# Side-chain swaps in a nanobody against a bacterial SACSIN-like protein

The target was a putative conserved bacterial protein, annotated as resembling the C-terminal domain of the eukaryotic chaperone SACSIN. The site was a largely helical surface with adjoining loops.

Target sequence: MLDTAIYHCQQAAEKAVKGYLVFCDQEFERTHDIELLVQTAARYAQGFLNWIDVGIKLTPYARIYRYPGYAGEPDSEQVAWALSAAEGLYRFVVSLLPPEIGTE

Starting nanobody (VHH): QVQLVESGGGLVQAGGSLRLSCAASGFSLSGLHVAWYRQAPGKEREWVAAIPGEVDKTKYADSVKGRFTISRDNAKNTVYLQMNSLKPEDTAVYYCYVVDSTAYWGQGTQVTVSA

Predicted complex (target, then binder):
């Protein structure tokens, strides 16, 4: 459903940025705050500055839509935006990483 | 115009050394994540090394660790790859790669290591 999709967009973006920080041997607090993670990553790759707004907007979805049905359905435009934004940030991170990074 | 230009490639005997340069023009490498890739004939492009914006976080492929050193000179807007103890399997075209808002690849420089 749409609430599950938007939650997974936040999770995918969060995990991507954490993967880059692990690659850089940068410790970080366990958090769902994508804005904070993106700001930390920008120290190592200035292009992350372009993703701060995405981080701000995706971060609440970890809380609001964690449990299907709890907060009601997001609208389809919100989901479409979140899918596109998360995919963009994911692709940016992957462009920085060696192809063989990404173990479970 | 935005450009990355690799140089320093050539023919060298096994055990030798080469230093590759990647010079940027039209934009600054400062603060950017820069990588070297290589591609041998008939093989897929292979990641070799990376230098994030902070220089103490350099990373290397296992196949080159201990032999290659990536470094950055922001005053010259250039990233280097020092290649020591070269082996025939290091023979490839070496490419400089950087991403900011878009991806930039250099034209490549040929490294050939003879037995």
């Amino acid at each position: 459903m749409l609430d599950t999709a938007i939650y997974h967009c936040q999770q995918a973006a969060e995990k991507a940025v954490k993967g880059y920080l692990v690659f850089c041997d940068q410790e970080f607090e366990r958090t769902h705050d994508i804005e904070l993670l993106v700001q930390t990553a920008a120290r190592y790759a200035q292009g992350f500055l372009n993703w701060i707004d995405v981080g701000i907007k995706l971060t609440p979805y970890a809380r609001i839509y964690r449990y299907p049905g709890y907060a009601g359905e997001p609208d389809s435009e919100q989901v479409a935006w979140a899918l596109s934004a998360a995919e963009g940030l994911y692709r940016f991170v992957v462009s920085l990483l060696p192809p063989e990074i990404g173990t479970e | 115009q935005v450009q990355l230009v690799e140089s320093g490639g050539g023919l060298v005997q096994a055990g030798g050394s080469l230093r590759l340069s990647c010079a940027a023009s039209g934009f600054s490498l400062s603060g950017l994540h820069v990588a070297w890739y290589r591609q041998a004939p008939g093989k897929e492009r292979e990641w070799v090394a990376a230098i994030p914006g902070e220089v103490d976080k350099t990373k290397y492929a296992d196949s080159v660790k201990g032999r290659f050193t990536i470094s950055r000179d922001n005053a010259k807007n250039t990233v280097y790859l020092q290649m020591n103890s070269l082996k025939p399997e290091d023979t490839a075209v070496y490419y400089c790669y950087v991403v900011d808002s878009t991806a930039y690849w250099g034209q490549g420089t040929q490294v050939t290591v003879s037995a």

Residues are numbered sequentially along each chain, without an antibody scheme. Binding was never measured, and all structures and effects described here were computed.

The site combined aromatic and nonpolar residues (Tyr20, Phe23, Cys24, Tyr44, Phe92, Leu96, Pro98) with polar ones (Asp25, Arg43, Gln46, Ser95). The starting nanobody, the first working design, met it with all three CDR loops and framework Trp47.

## 1. P52L/Y97Q

P52L/Y97Q left predicted binding about the same and was not kept. In CDR2, Leu52 added target Phe23 to the proline's contacts with Cys24 and Tyr44. In CDR3, Gln97 preserved the hydrogen bond to the backbone of target Ser95 but lost the tyrosine's packing there. Gain and loss may have cancelled.

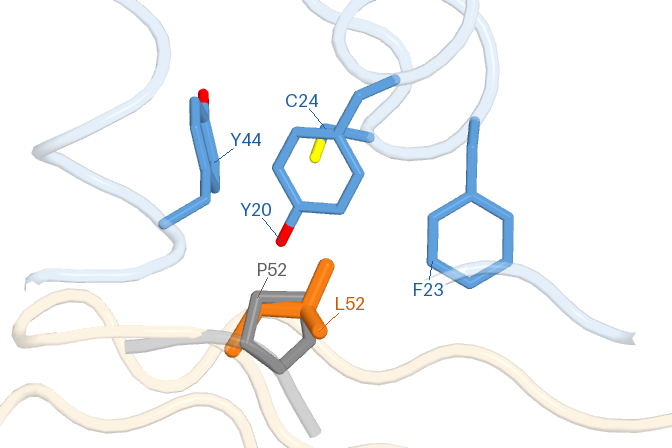
P52L near Tyr20, Phe23, Cys24 and Tyr44, with the old side chain gray, the new one orange and target residues blue. In every panel, a dashed line is a polar contact in that particular model; the discussion ignores those that don't recur across predictions.

## 2. H33Y

H33Y, in CDR1, was predicted to weaken binding and was dropped. His33 had hydrogen-bonded to target Tyr20 and the Leu96 backbone while packing against both, along with Phe23 and Ala45. The mutant docked differently, with Tyr33 against target Cys24 and Tyr44, suggesting that the larger ring fitted the original position poorly in this setting.

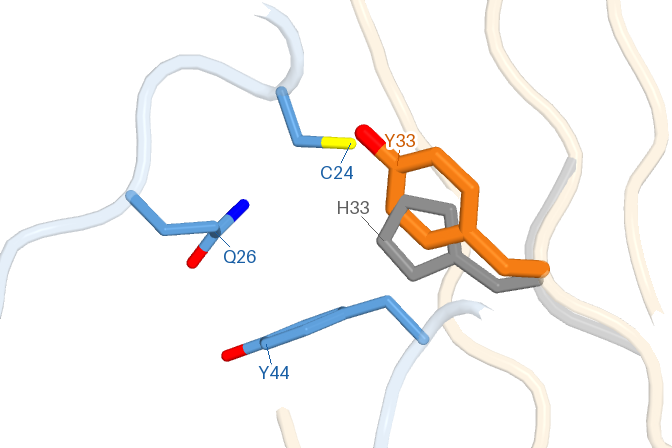
H33Y near target Cys24, Gln26 and Tyr44, with the earlier binder overlaid on the mutant's pose.

## 3. G53M/D100N

With G53M/D100N, computed binding went down sharply. Gly53 in CDR2 had formed a main-chain hydrogen bond with target Tyr44, whereas Met53 lay against Arg43 instead. CDR3 position 100 only grazed the target in either form. Binder residues 33, 52 and 97 also lost packing, perhaps because the methionine displaced its loop, though neither swap was tested alone.

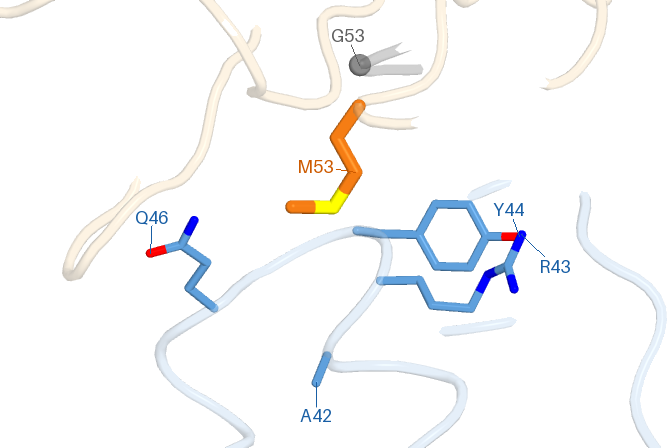
G53M near target Arg43, Tyr44 and Gln46, with the earlier binder overlaid on the mutant's pose.

## 4. A50S/K57E

Predicted binding was much weaker for the CDR2 mutant A50S/K57E, which could not be placed reliably. Ala50 had only brushed target Phe23, while Lys57 had rested on target Tyr44. A negative charge near target Asp25 could have been repulsive, but the serine may also have contributed.

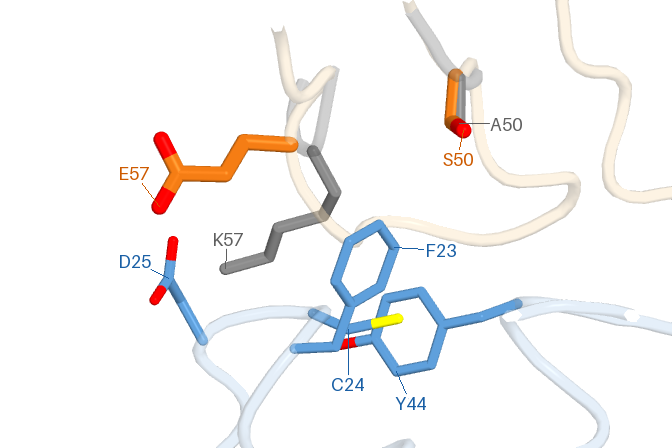
A50S/K57E laid onto the earlier pose, near target Phe23, Cys24, Asp25 and Tyr44.

## 5. G31Y/E54Y

G31Y/E54Y was predicted to weaken binding greatly, and its pose was uncertain. Gly31 in CDR1 had paired its backbone with that of target Gln46. Glu54 in CDR2 had formed a salt bridge with target Arg43 and touched Tyr44. Crowding at the glycine or loss of the charge pair could have been responsible.

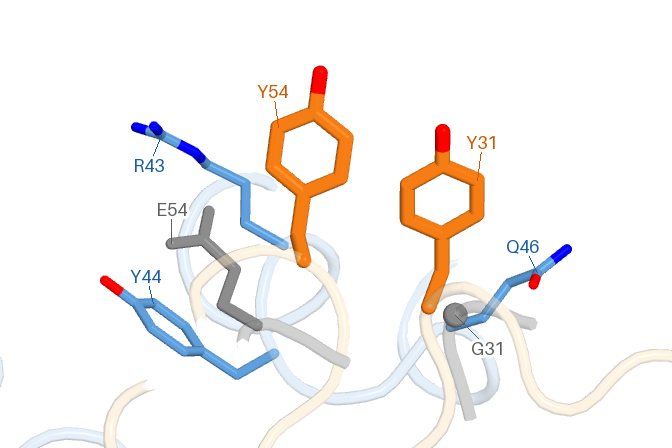
G31Y/E54Y near target Arg43, Tyr44 and Gln46.

## 6. P52M

Computed binding went up with P52M, and this mutant became the working design. Met52 packed against target Phe23 and Tyr44, where the proline had met Cys24 and Tyr44. Nearby, binder Val55 reached target Tyr44 and Lys57 gained a salt bridge to Asp25, although His33 and Glu54 each lost some packing.

The flexible, nonpolar methionine plausibly suited this aromatic patch. However, the same neighbouring changes had accompanied P52L/Y97Q without benefit, so they were not a sufficient explanation.

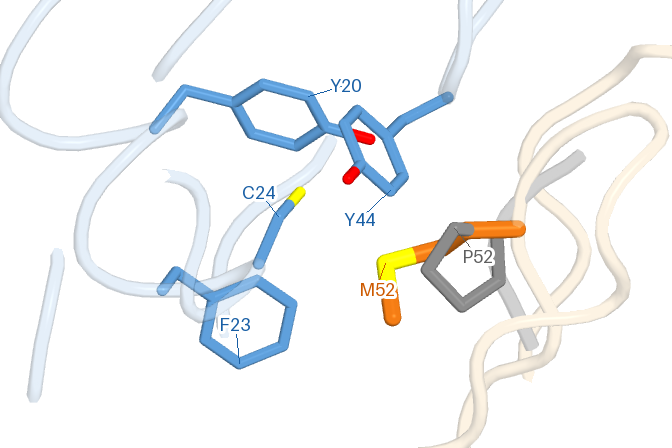
P52M near target Tyr20, Phe23, Cys24 and Tyr44.

## 7. L32A/H33Y

Predicted binding was stronger with L32A/H33Y, and both CDR1 swaps were carried forward. Position 32 made only marginal contact before and after. Tyr33 gave up the histidine's hydrogen bond to target Tyr20 and its contact with Ala45, but still packed against Tyr20 and Leu96 and bonded to the Leu96 backbone. Binder Ser30 gained a hydrogen bond to target Gln46, and Met52 now also reached Tyr20 and Cys24.

H33Y alone had been unfavorable in the starting design. The smaller Ala32, the presence of Met52, or both may have let the ring settle here.

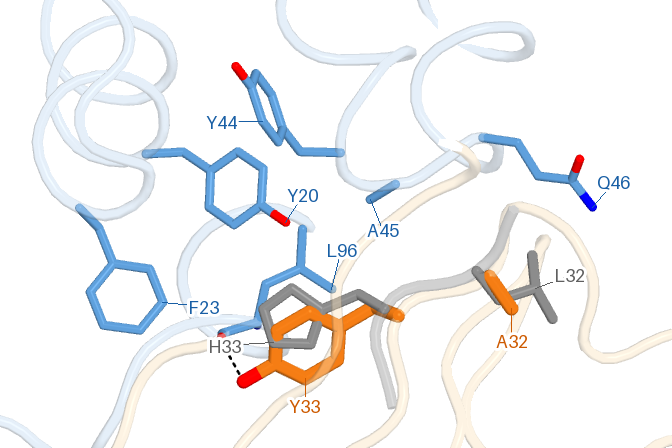
L32A/H33Y near target Tyr20, Phe23, Gln46 and Leu96.

## 8. S30N/K57D

S30N/K57D lowered computed binding steeply and gave no dependable pose. Ser30 in CDR1 had made a backbone hydrogen bond to target Gln46, and Lys57 had paired with target Asp25 while lying against Tyr44. As in mutant 4, an acid at position 57 may have repelled Asp25, though a second swap again clouded the cause.

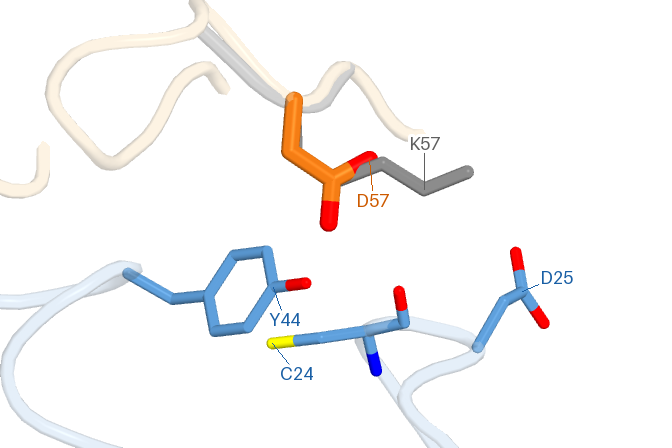
K57D laid onto the earlier pose, near target Cys24, Asp25 and Tyr44.

## 9. G53W/V55E

For G53W/V55E, predicted binding was far weaker and the docking unresolved. Both CDR2 positions had engaged target Tyr44, Gly53 through its backbone and Val55 through nonpolar packing. A bulky indole and a charged carboxylate were each plausibly ill suited to that close approach.

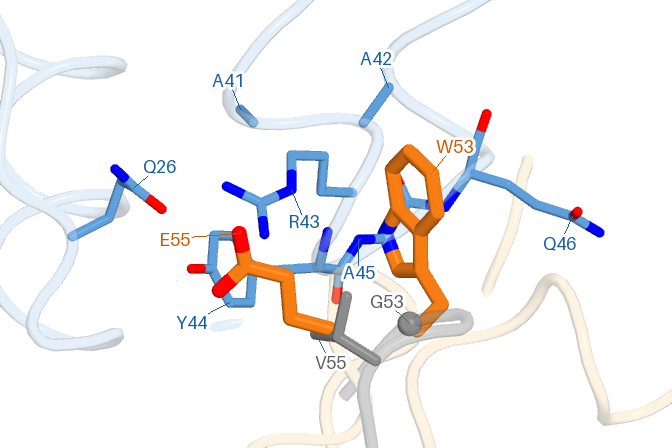
G53W/V55E laid onto the earlier pose, near target Arg43, Tyr44, Ala45 and Gln46.

## 10. Y97M/S101N

The CDR3 mutant Y97M/S101N was predicted to weaken binding severely, with no trustworthy placement. Tyr97 had packed against target Ser95 and bonded to its backbone, whereas Ser101 had merely skimmed target Asn50. Methionine lacks the hydroxyl that probably made the bond, but an effect of Asn101 could not be excluded.

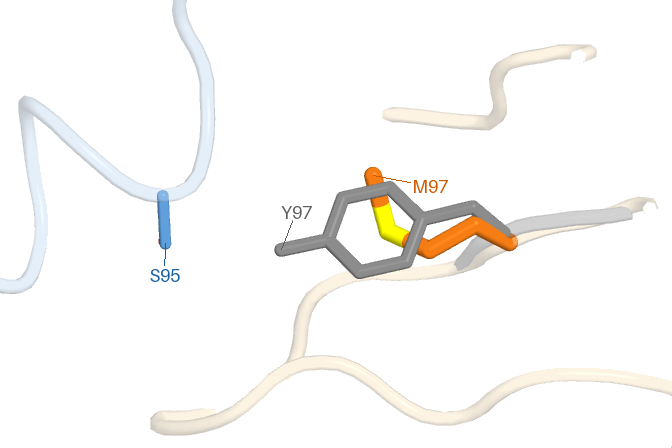
Y97M laid onto the earlier pose, near target Ser95.

## 11. T58K

Computed binding was essentially unchanged by T58K, and the swap was not retained. Neither threonine nor lysine at this CDR2 position touched the target consistently, which probably explains why the added charge mattered little.

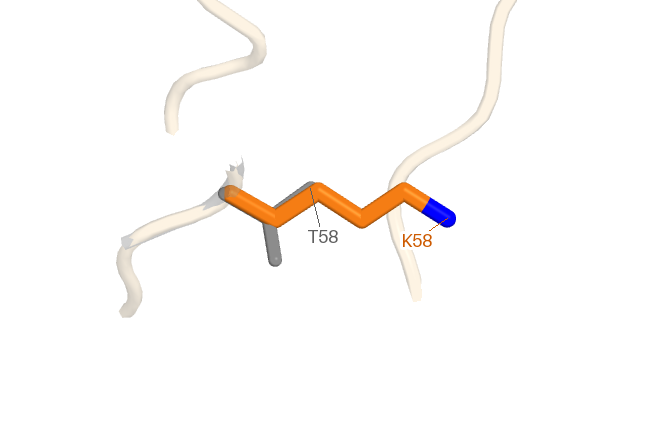
T58K, with no target residue close enough to be drawn.

## 12. G53F

G53F alone drove computed binding far down. Phe53 kept the main-chain hydrogen bond with target Tyr44, and binder Glu54 gained packing against Arg43. However, binder Tyr33 and Met52 both lost target Tyr20, and Ser30 lost its bond to Gln46. The added bulk appeared to disturb contacts well beyond its own position.

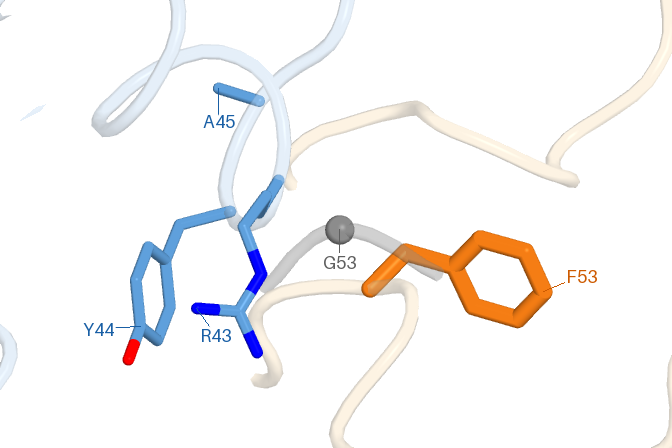
G53F near target Arg43, Tyr44 and Ala45.

## 13. Y33N/G53S

Predicted binding was much weaker with Y33N/G53S, and the pose was in doubt. The swaps removed the ring that had packed against target Tyr20 and Leu96, and added a side chain at the backbone contact with Tyr44. Even serine may be too large there, although the lost ring could equally explain the result.

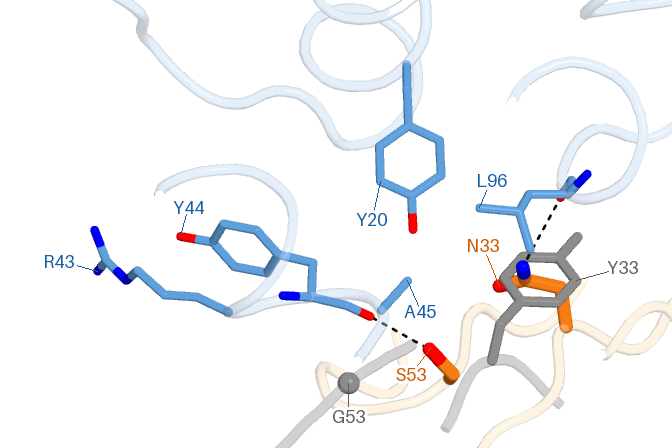
Y33N/G53S near target Tyr20, Tyr44 and Leu96.

## 14. K59Y/S101N

Computed binding fell heavily with K59Y/S101N, for which no reliable pose emerged. Lys59 in CDR2 had packed against target Phe23, bonded to its backbone and formed a salt bridge with Asp25, a charge pair that tyrosine cannot make. The peripheral swap S101N was shared with mutant 10, however, and might have contributed in both.

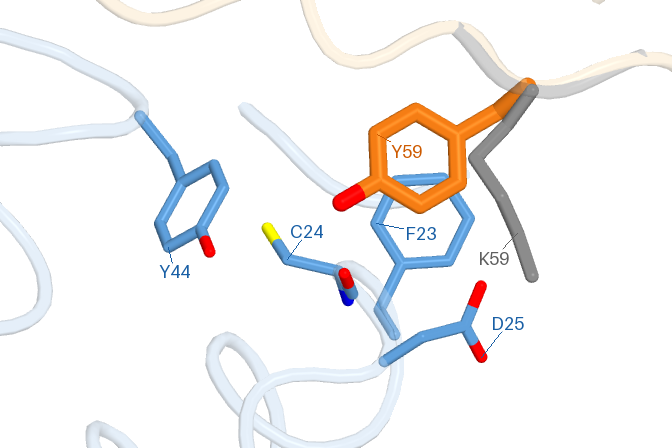
K59Y laid onto the earlier pose, near target Phe23, Cys24, Asp25 and Tyr44.

## 15. E54Y

E54Y made little difference to predicted binding and was not adopted. In the working design, Glu54 held target Arg43 by a main-chain hydrogen bond rather than the earlier salt bridge. Tyr54 preserved this bond and added packing and a hydrogen bond with target Gln46, to no evident advantage. This tolerance suggested G31Y as the likelier liability in mutant 5, although the backgrounds differed.

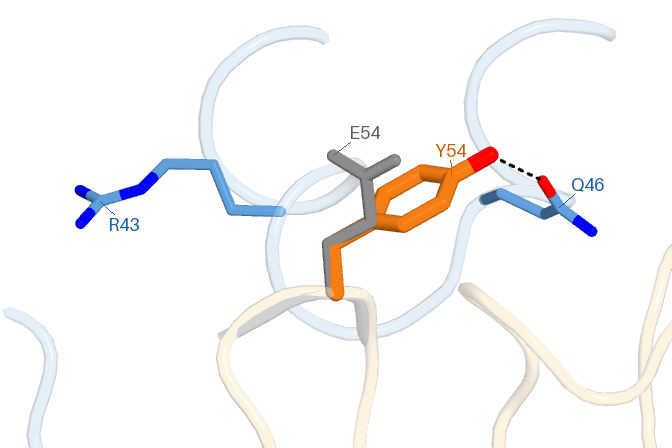
E54Y near target Arg43 and Gln46.

## 16. A32S/M52I

A32S/M52I was predicted to weaken binding substantially. Ser32, like the alanine, scarcely reached target Gln46. Ile52 retained target Phe23, Cys24 and Tyr44 but lost Tyr20, perhaps because its branched side chain is shorter than methionine's. That small change did not clearly account for so large an effect, and the serine may have shared responsibility.

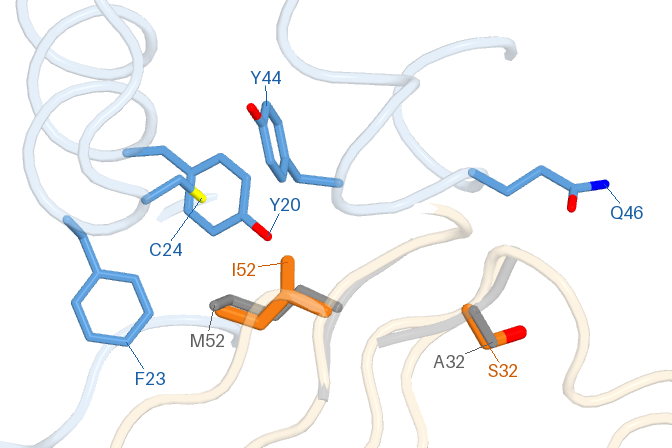
A32S/M52I near target Tyr20, Phe23, Cys24, Tyr44 and Gln46.

## Final design and target preferences

The best design was mutant 7, carrying L32A/H33Y/P52M relative to the start. Its predicted binding was far stronger than the starting nanobody's, and its interface was modelled with confidence.

Final sequence: QVQLVESGGGLVQAGGSLRLSCAASGFSLSGAYVAWYRQAPGKEREWVAAIMGEVDKTKYADSVKGRFTISRDNAKNTVYLQMNSLKPEDTAVYYCYVVDSTAYWGQGTQVTVSA

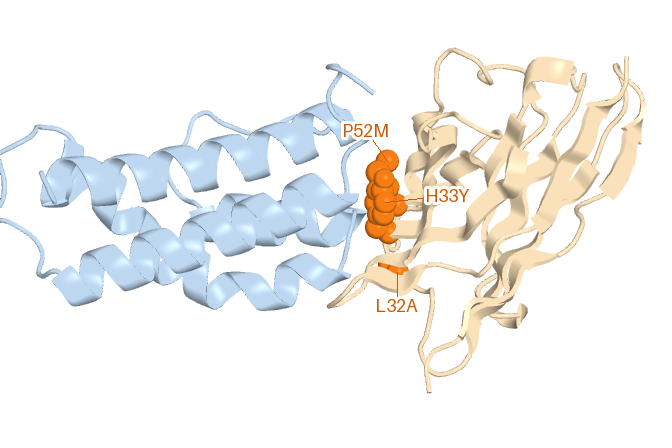
The final complex, with the target pale blue, the binder pale orange and side chains that differ from the start as orange spheres.

The predictions favored a long, flexible nonpolar side chain at binder position 52, where methionine spanned target Tyr20, Phe23, Cys24 and Tyr44. Tyr33 suited target Tyr20 and Leu96 when accompanied by Ala32 and Met52. Further packing came from binder Trp47 against Phe23 and Pro98, Val55 against Tyr44, and Val99 against Phe92 and Leu96.

They also favored keeping glycine at binder position 53 and probably at 31, where the backbone met target Tyr44 and Gln46, respectively. Paired swaps gave more tentative support to Lys57 and Lys59 beside target Asp25, and to a hydrogen-bonding side chain at position 97 beside Ser95. Positions 54 and 58 tolerated the swaps made there singly. The changes to avoid, on these predictions, were bulk at position 53 and, less certainly, negative charge near target Asp25.